The binder covered a largely helical surface of its target, an HTH cro/C1-type domain-containing protein. This surface ran from an N-terminal loop, past a tryptophan, and along a helical face where valine and leucine lay among charged side chains.

Target sequence: MSSQVRWSDLRDEYVEQAGGEAAFRSEKEQVLAELIGSRLAEIRRQRGLTQQQVADRMGVTKGRISQIERGKISGQDVVARFAVALGGQLHQAIYFDDGNIAAIA

Starting minibinder, 93 residues: MTFREIFSFLLDLARKDPKALDFLIRFVKLVEKYDLIEKNNGEDSPEAKEAYEELENFLNKVRDRFGTKDPYKPLAKIASKKGKFPIFLEVVA

Co-folded model of the target and the binder:
């Protein structure tokens, strides 16, 4: 039986292709930022809001909202401010394997 | 094909399908969880072994669905063949 290709088998190749551990970490962080931006856009559409309406509520340009939704998320409070503009509130929580959830804020 | 390039193909599909987005978020979080625990506790720690098995169990659903040793090739193929991604997500979710 052939052995499976495991994450550890691929990780070293991805690190080399990226140009080192720091570069690979940056790629993963950028991928996550793009996913968060896409999630924010999905929530905005579900709430029936345009990019212009969110921009007005955040005090930024429509172009800036488009950047955020493509993953150009910089600054500690961008996602939290976006959540407020959507009519919500960003909460942080720790999820444990035993099913317990601990809210942080 | 780099890690980022694979996810760029899949992200374009995910913008049309919330289940694809959920899958990609879960996958990236499992990778980040393992890498952080391995860095902080060492790959032989019980915590790292548990996190690795969680990631590999997720990847095993991909391997089983597509009969492949390399789970990233099926993901890239799905991204290039629109309309197949929702079925894949039901198998691995």
């Amino acid at each position: 039986m052939s052995s499976q290709v495991r994450w550890s088998d691929l990780r070293d190749e991805y690190v080399e292709q990226a140009g080192g551990e720091a570069a690979f970490r940056s790629e993963k962080e950028q991928v996550l930022a793009e996913l968060i931006g896409s999630r924010l856009a999905e929530i905005r559409r579900q709430r029936g809001l345009t990019q212009q309406q969110v921009a007005d509520r955040m005090g930024v340009t429509k172009g800036r909202i488009s950047q955020i939704e493509r993953g150009k998320i910089s600054g500690q409070d961008v996602v939290a401010r976006f959540a407020v503009a959507l009519g919500g509130q960003l909460h942080q929580a720790i999820y444990f394997d035993d099913g317990n959830i601990a809210a942080i804020a | 094909m780099t890690f980022r390039e694979i996810f760029s193909f899949l992200l374009d599909l995910a913008r049309k399908d919330p289940k694809a987005l959920d899958f990609l978020i879960r996958f990236v979080k499992l990778v980040e969880k393992y890498d952080l625990i391995e860095k902080n506790n060492g790959e032989d720690s019980p915590e790292a072994k548990e996190a690795y098995e969680e990631l590999e169990n997720f990847l095993n659903k991909v391997r089983d669905r597509f009969g492949t040793k390399d789970p990233y090739k099926p993901l890239a193929k799905i991204a290039s063949k629109k309309g197949k991604f929702p079925i894949f997500l039901e198998v691995v979710a």

All structures and binding effects described here were computed, and would need confirmation by experiment. Each variant was compared with the reference, the best design up to that point.

The first substitution, D70E, lengthened a loop aspartate that rested on target V5. In its presence, predicted binding appeared diminished. No reliable pose emerged, but with the charge unchanged, side-chain length probably mattered.

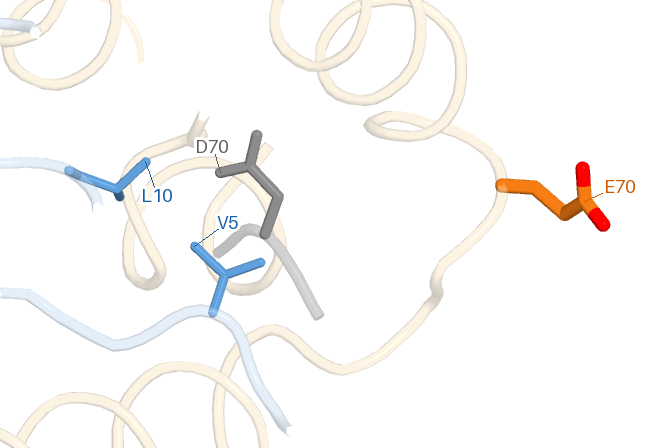
D70E laid onto the earlier pose near target V5 and L10, with the old side chain gray, the new one orange and target residues blue. The close-ups each come from a single predicted structure, whose polar contacts are dashed; some don't hold up in repeat predictions, and the text doesn't count them.

In L21Y+E32D+E50R, the leucine had lain against target S38 and R39, E32 had formed a salt bridge with target K28, and E50 had no steady partner. The variant was predicted to bind less avidly than the reference. Its placement was uncertain; the ring may have been too bulky, or the aspartate too short.

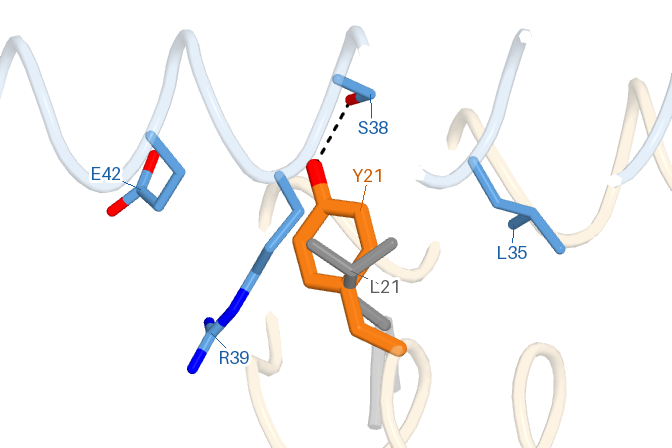
L21Y beside target L35, S38, R39 and E42.

A93Q changed the binder's last residue, which made no lasting contact. With it installed, the design was expected to be an equivalent binder. The glutamine also found no partner and was not kept.

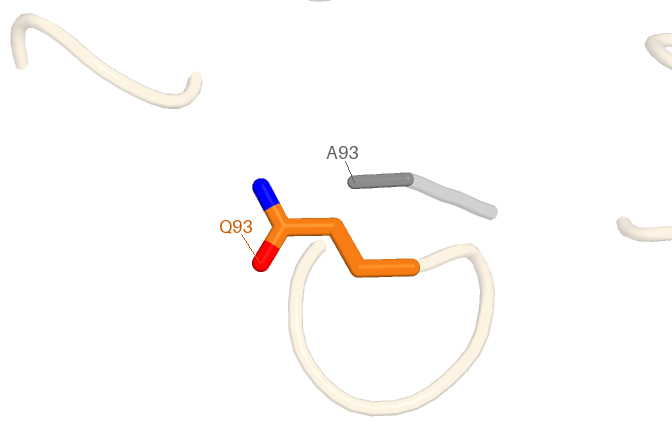
A93Q, with the old binder laid onto the new pose and no target residue nearby.

Y52E replaced a helix 3 tyrosine that leaned on target W7 and S8 and hydrogen-bonded to the latter. In its presence, modelled binding appeared enhanced, and this variant became the reference. The glutamate still touched W7 and bonded to S8, while adding a salt bridge with target R6 and a hydrogen bond to the W7 backbone. A carboxylate suits the exposed backbone amides at the start of a helix, which may have outweighed contacts lost at target Q4 and V5.

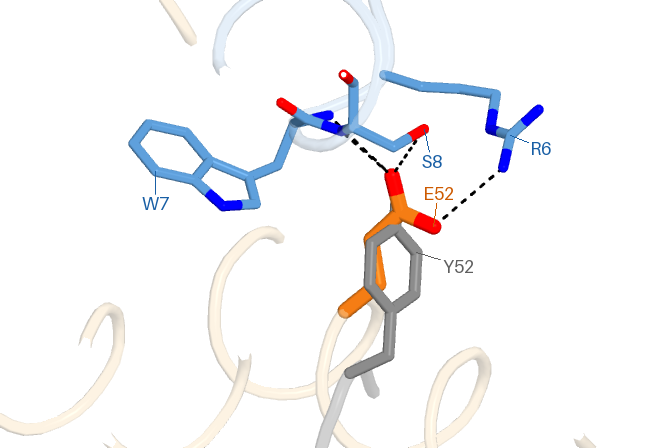
Y52E with target R6, W7 and S8.

S8N+R15Y+E32D altered binder residues that had hydrogen-bonded to target E34, hydrogen-bonded to target S38 and paired with target K28, respectively. The variant was predicted to bind far less avidly. It could not be placed with confidence, and any of these polar links may have been responsible.

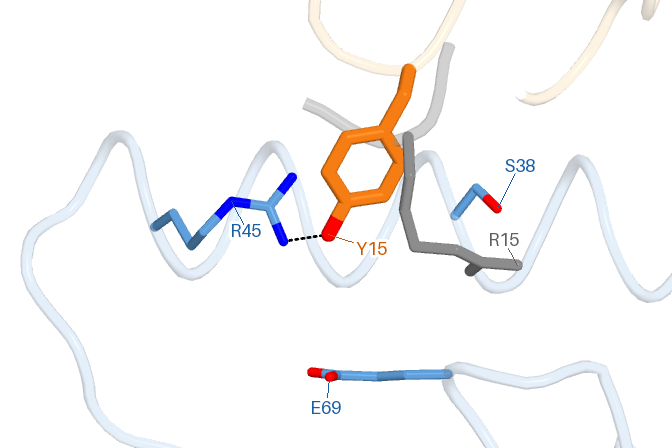
R15Y near target S38, R45 and E69.

R15S+F27Y+E52M changed the arginine bonded to target S38, a helix 2 phenylalanine against target W7, and the newly acquired glutamate. With these installed, the design was expected to be a much inferior binder. Its geometry was unresolved, although methionine could not have reproduced the carboxylate's salt bridge with target R6.

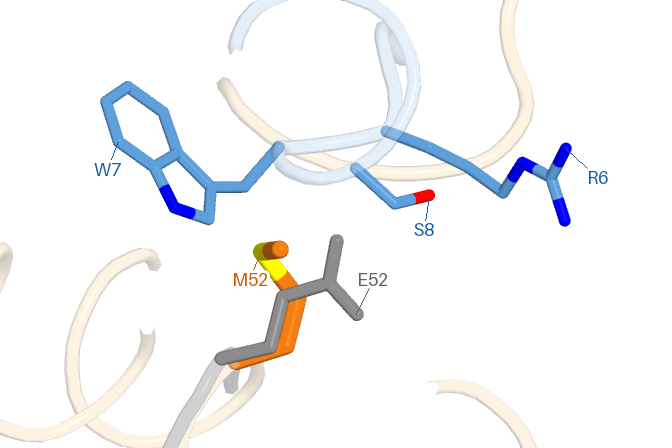
E52M with target R6, W7 and S8.

In R4L+D22F+E43Q, the helix 1 arginine had lain across target E27, Q30 and V31 and paired with target E34. Binder D22 had paired with target R39, while E43 had no regular contact. In the presence of these substitutions, computed binding appeared greatly diminished. No dependable pose was found, but removing salt bridges from both helices was a plausible cause.

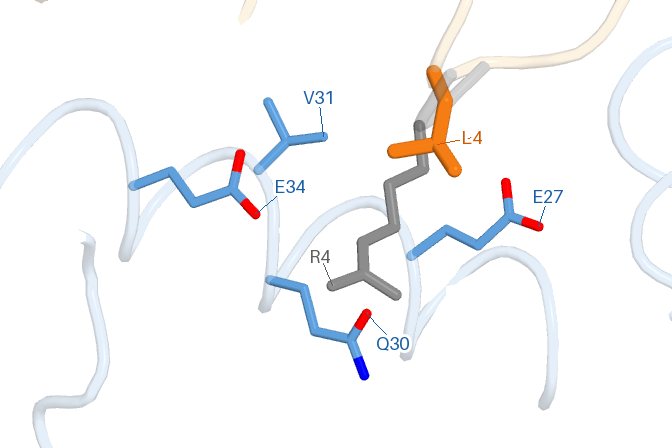
R4L laid onto the earlier pose, with target E27, Q30, V31 and E34.

L55Y enlarged a helix 3 leucine that touched target W7. The variant was predicted to bind less avidly than the reference. Tyrosine still met W7, and binder V28 gained contact with target V31, but binder E52 and E56 lost their hydrogen bonds to target S8 and W7, respectively. The larger ring probably disturbed this neighbouring network.

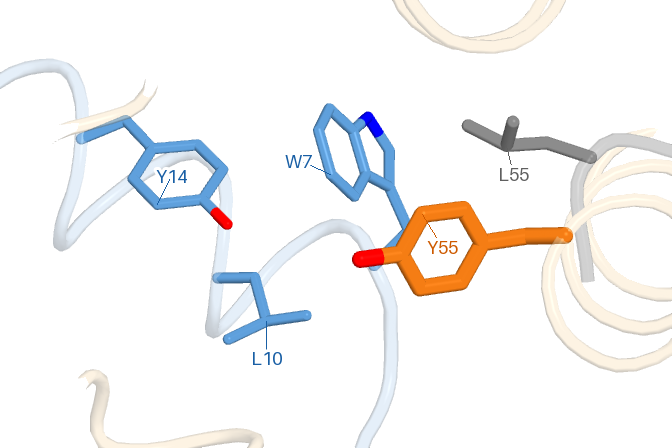
L55Y among target W7, L10 and Y14.

R4E reversed the charge of the arginine paired with target E34. With it installed, the design was expected to be an inferior binder. The pose was uncertain, but a carboxylate between target E27 and E34 would probably have been repelled.

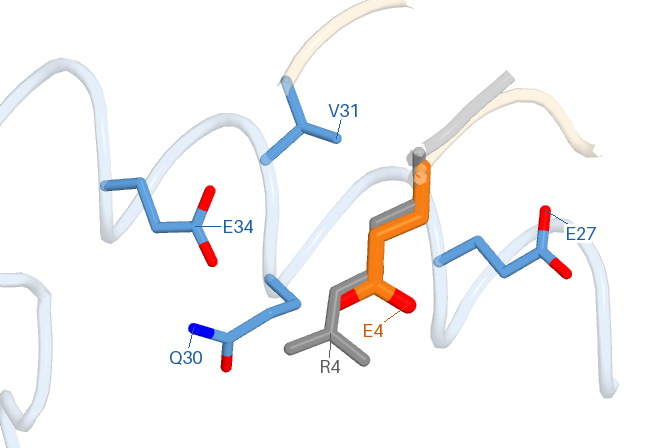
R4E with target E27, Q30, V31 and E34.

R4I+V28I+D35W replaced the same arginine, a helix 2 valine against target L35, and an aspartate bridging target R11 and K28. In their presence, predicted binding appeared sharply diminished. No trustworthy arrangement emerged; once again, trading paired charges for hydrophobic groups may have been costly.

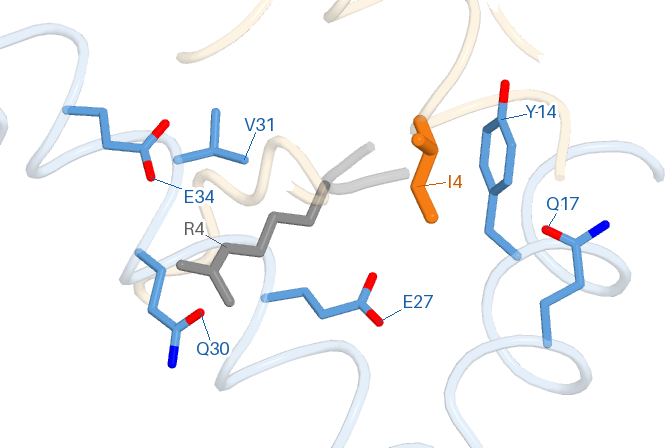
R4I laid onto the earlier pose, near target E27, Q30, V31 and E34.

In S8R+E56I+Y72F, the serine had hydrogen-bonded to target E34, the glutamate had bonded to the backbone of target W7, and the tyrosine had grazed W7. The variant was predicted to bind less avidly. Without a firm pose the cause stayed open, though isoleucine's side chain could not have kept the bond to W7.

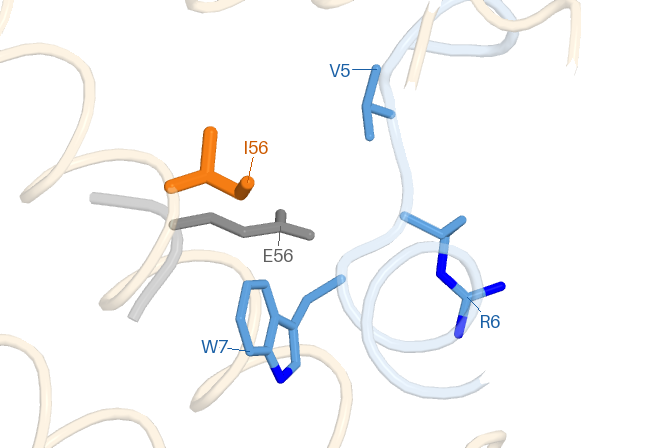
E56I beside target V5, R6 and W7.

L11M exchanged a helix 1 leucine that rested against target E34. With it installed, the design was expected to be a poorer binder. Its contacts could not be assigned, but a flexible, unbranched chain may have supported this site less well.

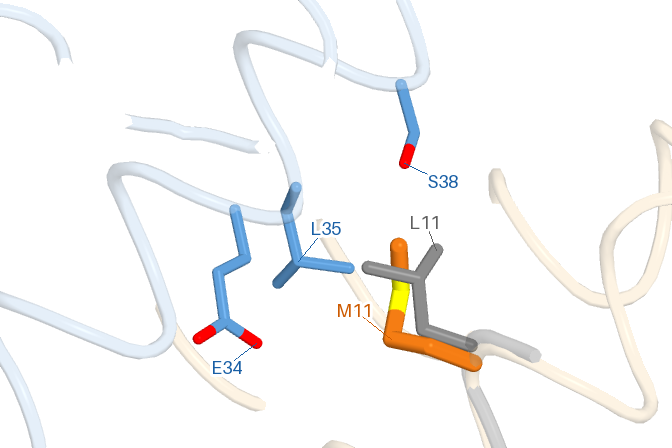
L11M near target E34, L35 and S38.

F7M+L11I+K84N changed that leucine again, along with a helix 1 phenylalanine on target V31 and a loop lysine without a steady partner. In their presence, predicted binding appeared greatly enhanced, and the variant became the reference. Binder M7 stayed on V31, while I11 met target L35 instead of E34. Elsewhere, binder D35 gained a hydrogen bond to target W7, and binder R15 came near the like charge of target R70. A better fit to the hydrophobic V31 and L35 patch seemed plausible, although no single substitution could be credited.

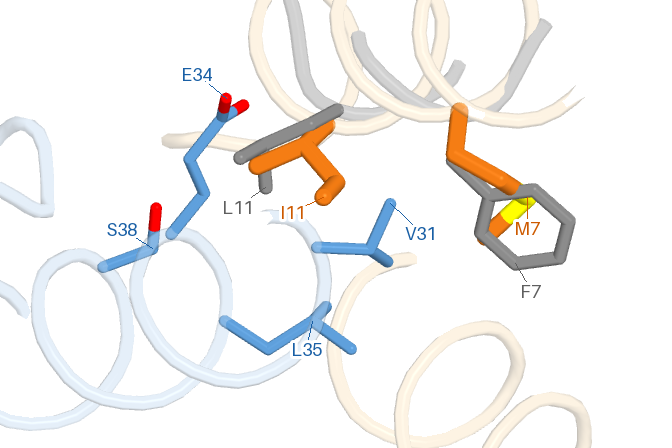
L11I and F7M with target V31, E34, L35 and S38.

In T2S+K16N+L55I, the threonine had brushed target Y14, Q17 and E27, the lysine had just reached target R45, and the leucine had lain on target W7. The variant was predicted to bind less avidly than the new reference. Binder N16 hydrogen-bonded to R45 and I55 still touched W7, but binder F3 and D35 lost their contacts with the tryptophan as F27 gained one. This rearrangement may have explained the decline.

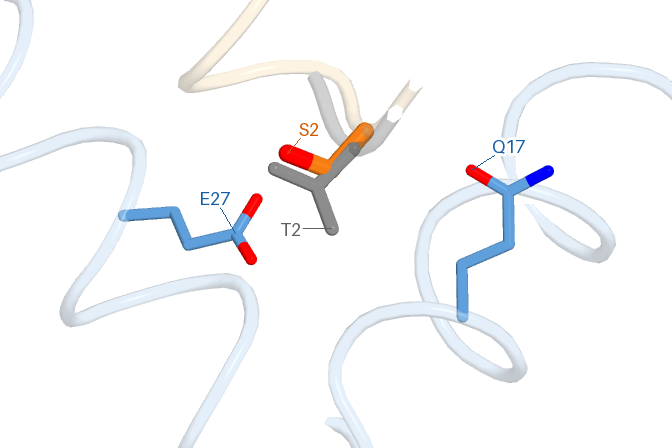
T2S near target Q17 and E27.

L24K+I25T+E32K altered helix 2, where the leucine had grazed target L35, the isoleucine had pressed on target L35 and R39, and the glutamate had lightly touched target K28. With these installed, the design was expected to be a far inferior binder. No pose was convincing. Polar groups probably suited L35 poorly, and the lysine at binder position 32 may have repelled K28.

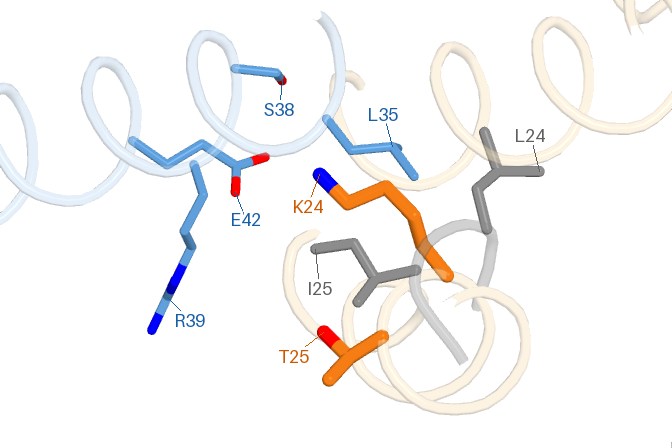
I25T and L24K with target L35, S38, R39 and E42.

Y34W+R65Y+K69S replaced a tyrosine on target W7, an arginine with no stable contact, and a loop lysine skimming target S3, Q4 and V5. In their presence, modelled binding appeared greatly diminished. Binder W34 spread over target W7, S8 and R11, while Y65 and S69 had no steady partners. Binder D35 lost its hydrogen bond to W7 and its packing against R11, suggesting that the larger ring intruded on its neighbour.

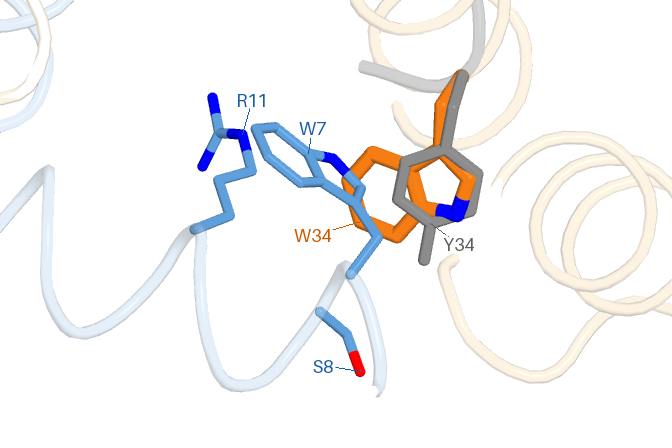
Y34W beside target W7, S8 and R11.

In M1L+K69Y+D70W, the methionine had brushed target Y14 and Q17, the lysine had skimmed the target's N-terminal loop, and the aspartate had rested on target V5. The variant was predicted to bind less avidly. Neither aromatic residue engaged the target, and binder R63 and D35 lost hydrogen bonds to target V5 and W7, respectively. The binder's loop may have accommodated bulk poorly.

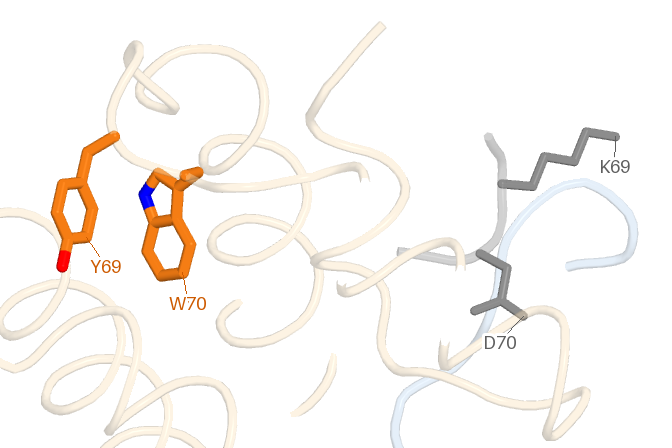
K69Y and D70W, with the old binder laid onto the new pose and no target residue nearby.

K16N alone changed the loop lysine that just reached target R45. With it installed, the design was expected to be an equivalent binder, and the reference stood. The asparagine hydrogen-bonded to R45 without evident benefit, which pointed to T2S, L55I or the combination as the source of the earlier decline.

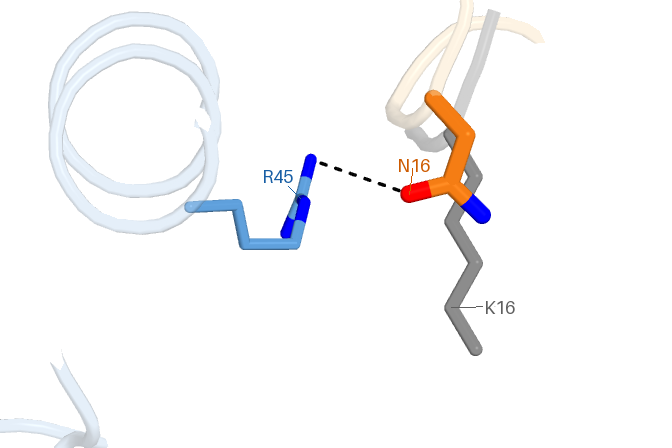
K16N with target R45.

R15Q replaced a helix 1 arginine that hydrogen-bonded to target S38, R45 and E69 but lay close to target R70. In its presence, predicted binding appeared unaffected, and it was not adopted. Glutamine kept the bonds to S38 and R45, so relief from repulsion may have offset the lost bond to the E69 backbone.

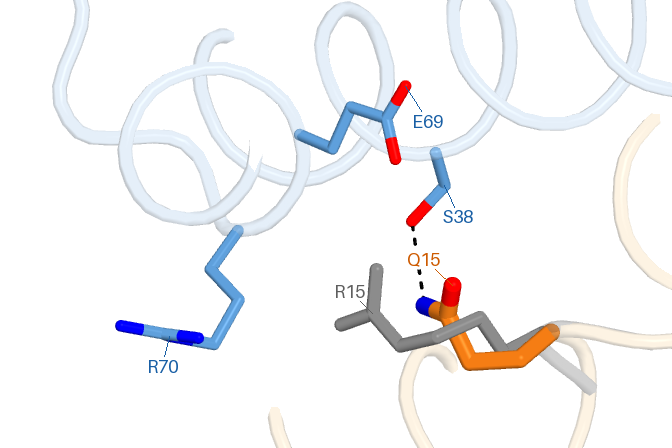
R15Q near target S38, E69 and R70.

The best design overall carried F7M+L11I+Y52E+K84N and was predicted to bind far more avidly than the starting design.

Final sequence: MTFREIMSFLIDLARKDPKALDFLIRFVKLVEKYDLIEKNNGEDSPEAKEAEEELENFLNKVRDRFGTKDPYKPLAKIASKKGNFPIFLEVVA

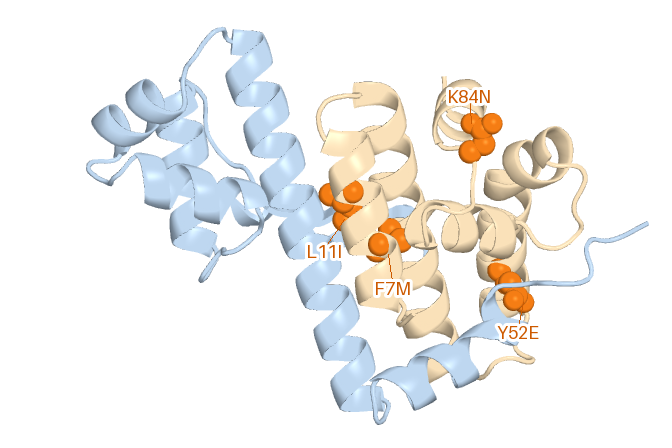
The final complex, with the target pale blue, the binder pale orange and side chains that differ from the start as orange spheres.

The predictions favoured a binder that enclosed target W7 with F3, V31, Y34, L55 and Y72, and covered the target's V31 and L35 patch with hydrophobic M7, I11, I25 and V28. Around these patches they favoured complementary charges: glutamate at binder position 52 for target R6 and the adjacent backbone, arginine at 4 for target E34, and aspartates at 22 for target R39 and at 35 for target R11 and K28. Of these charges, only those at 52 and 4 were tested singly. Binder positions 15, 16 and 93 tolerated amide side chains. The predictions disfavoured an acid at position 4, methionine at 11, and extra bulk at 55 or 70; combined substitutions also argued against removing salt bridges, enlarging position 34 or placing polar groups against target L35.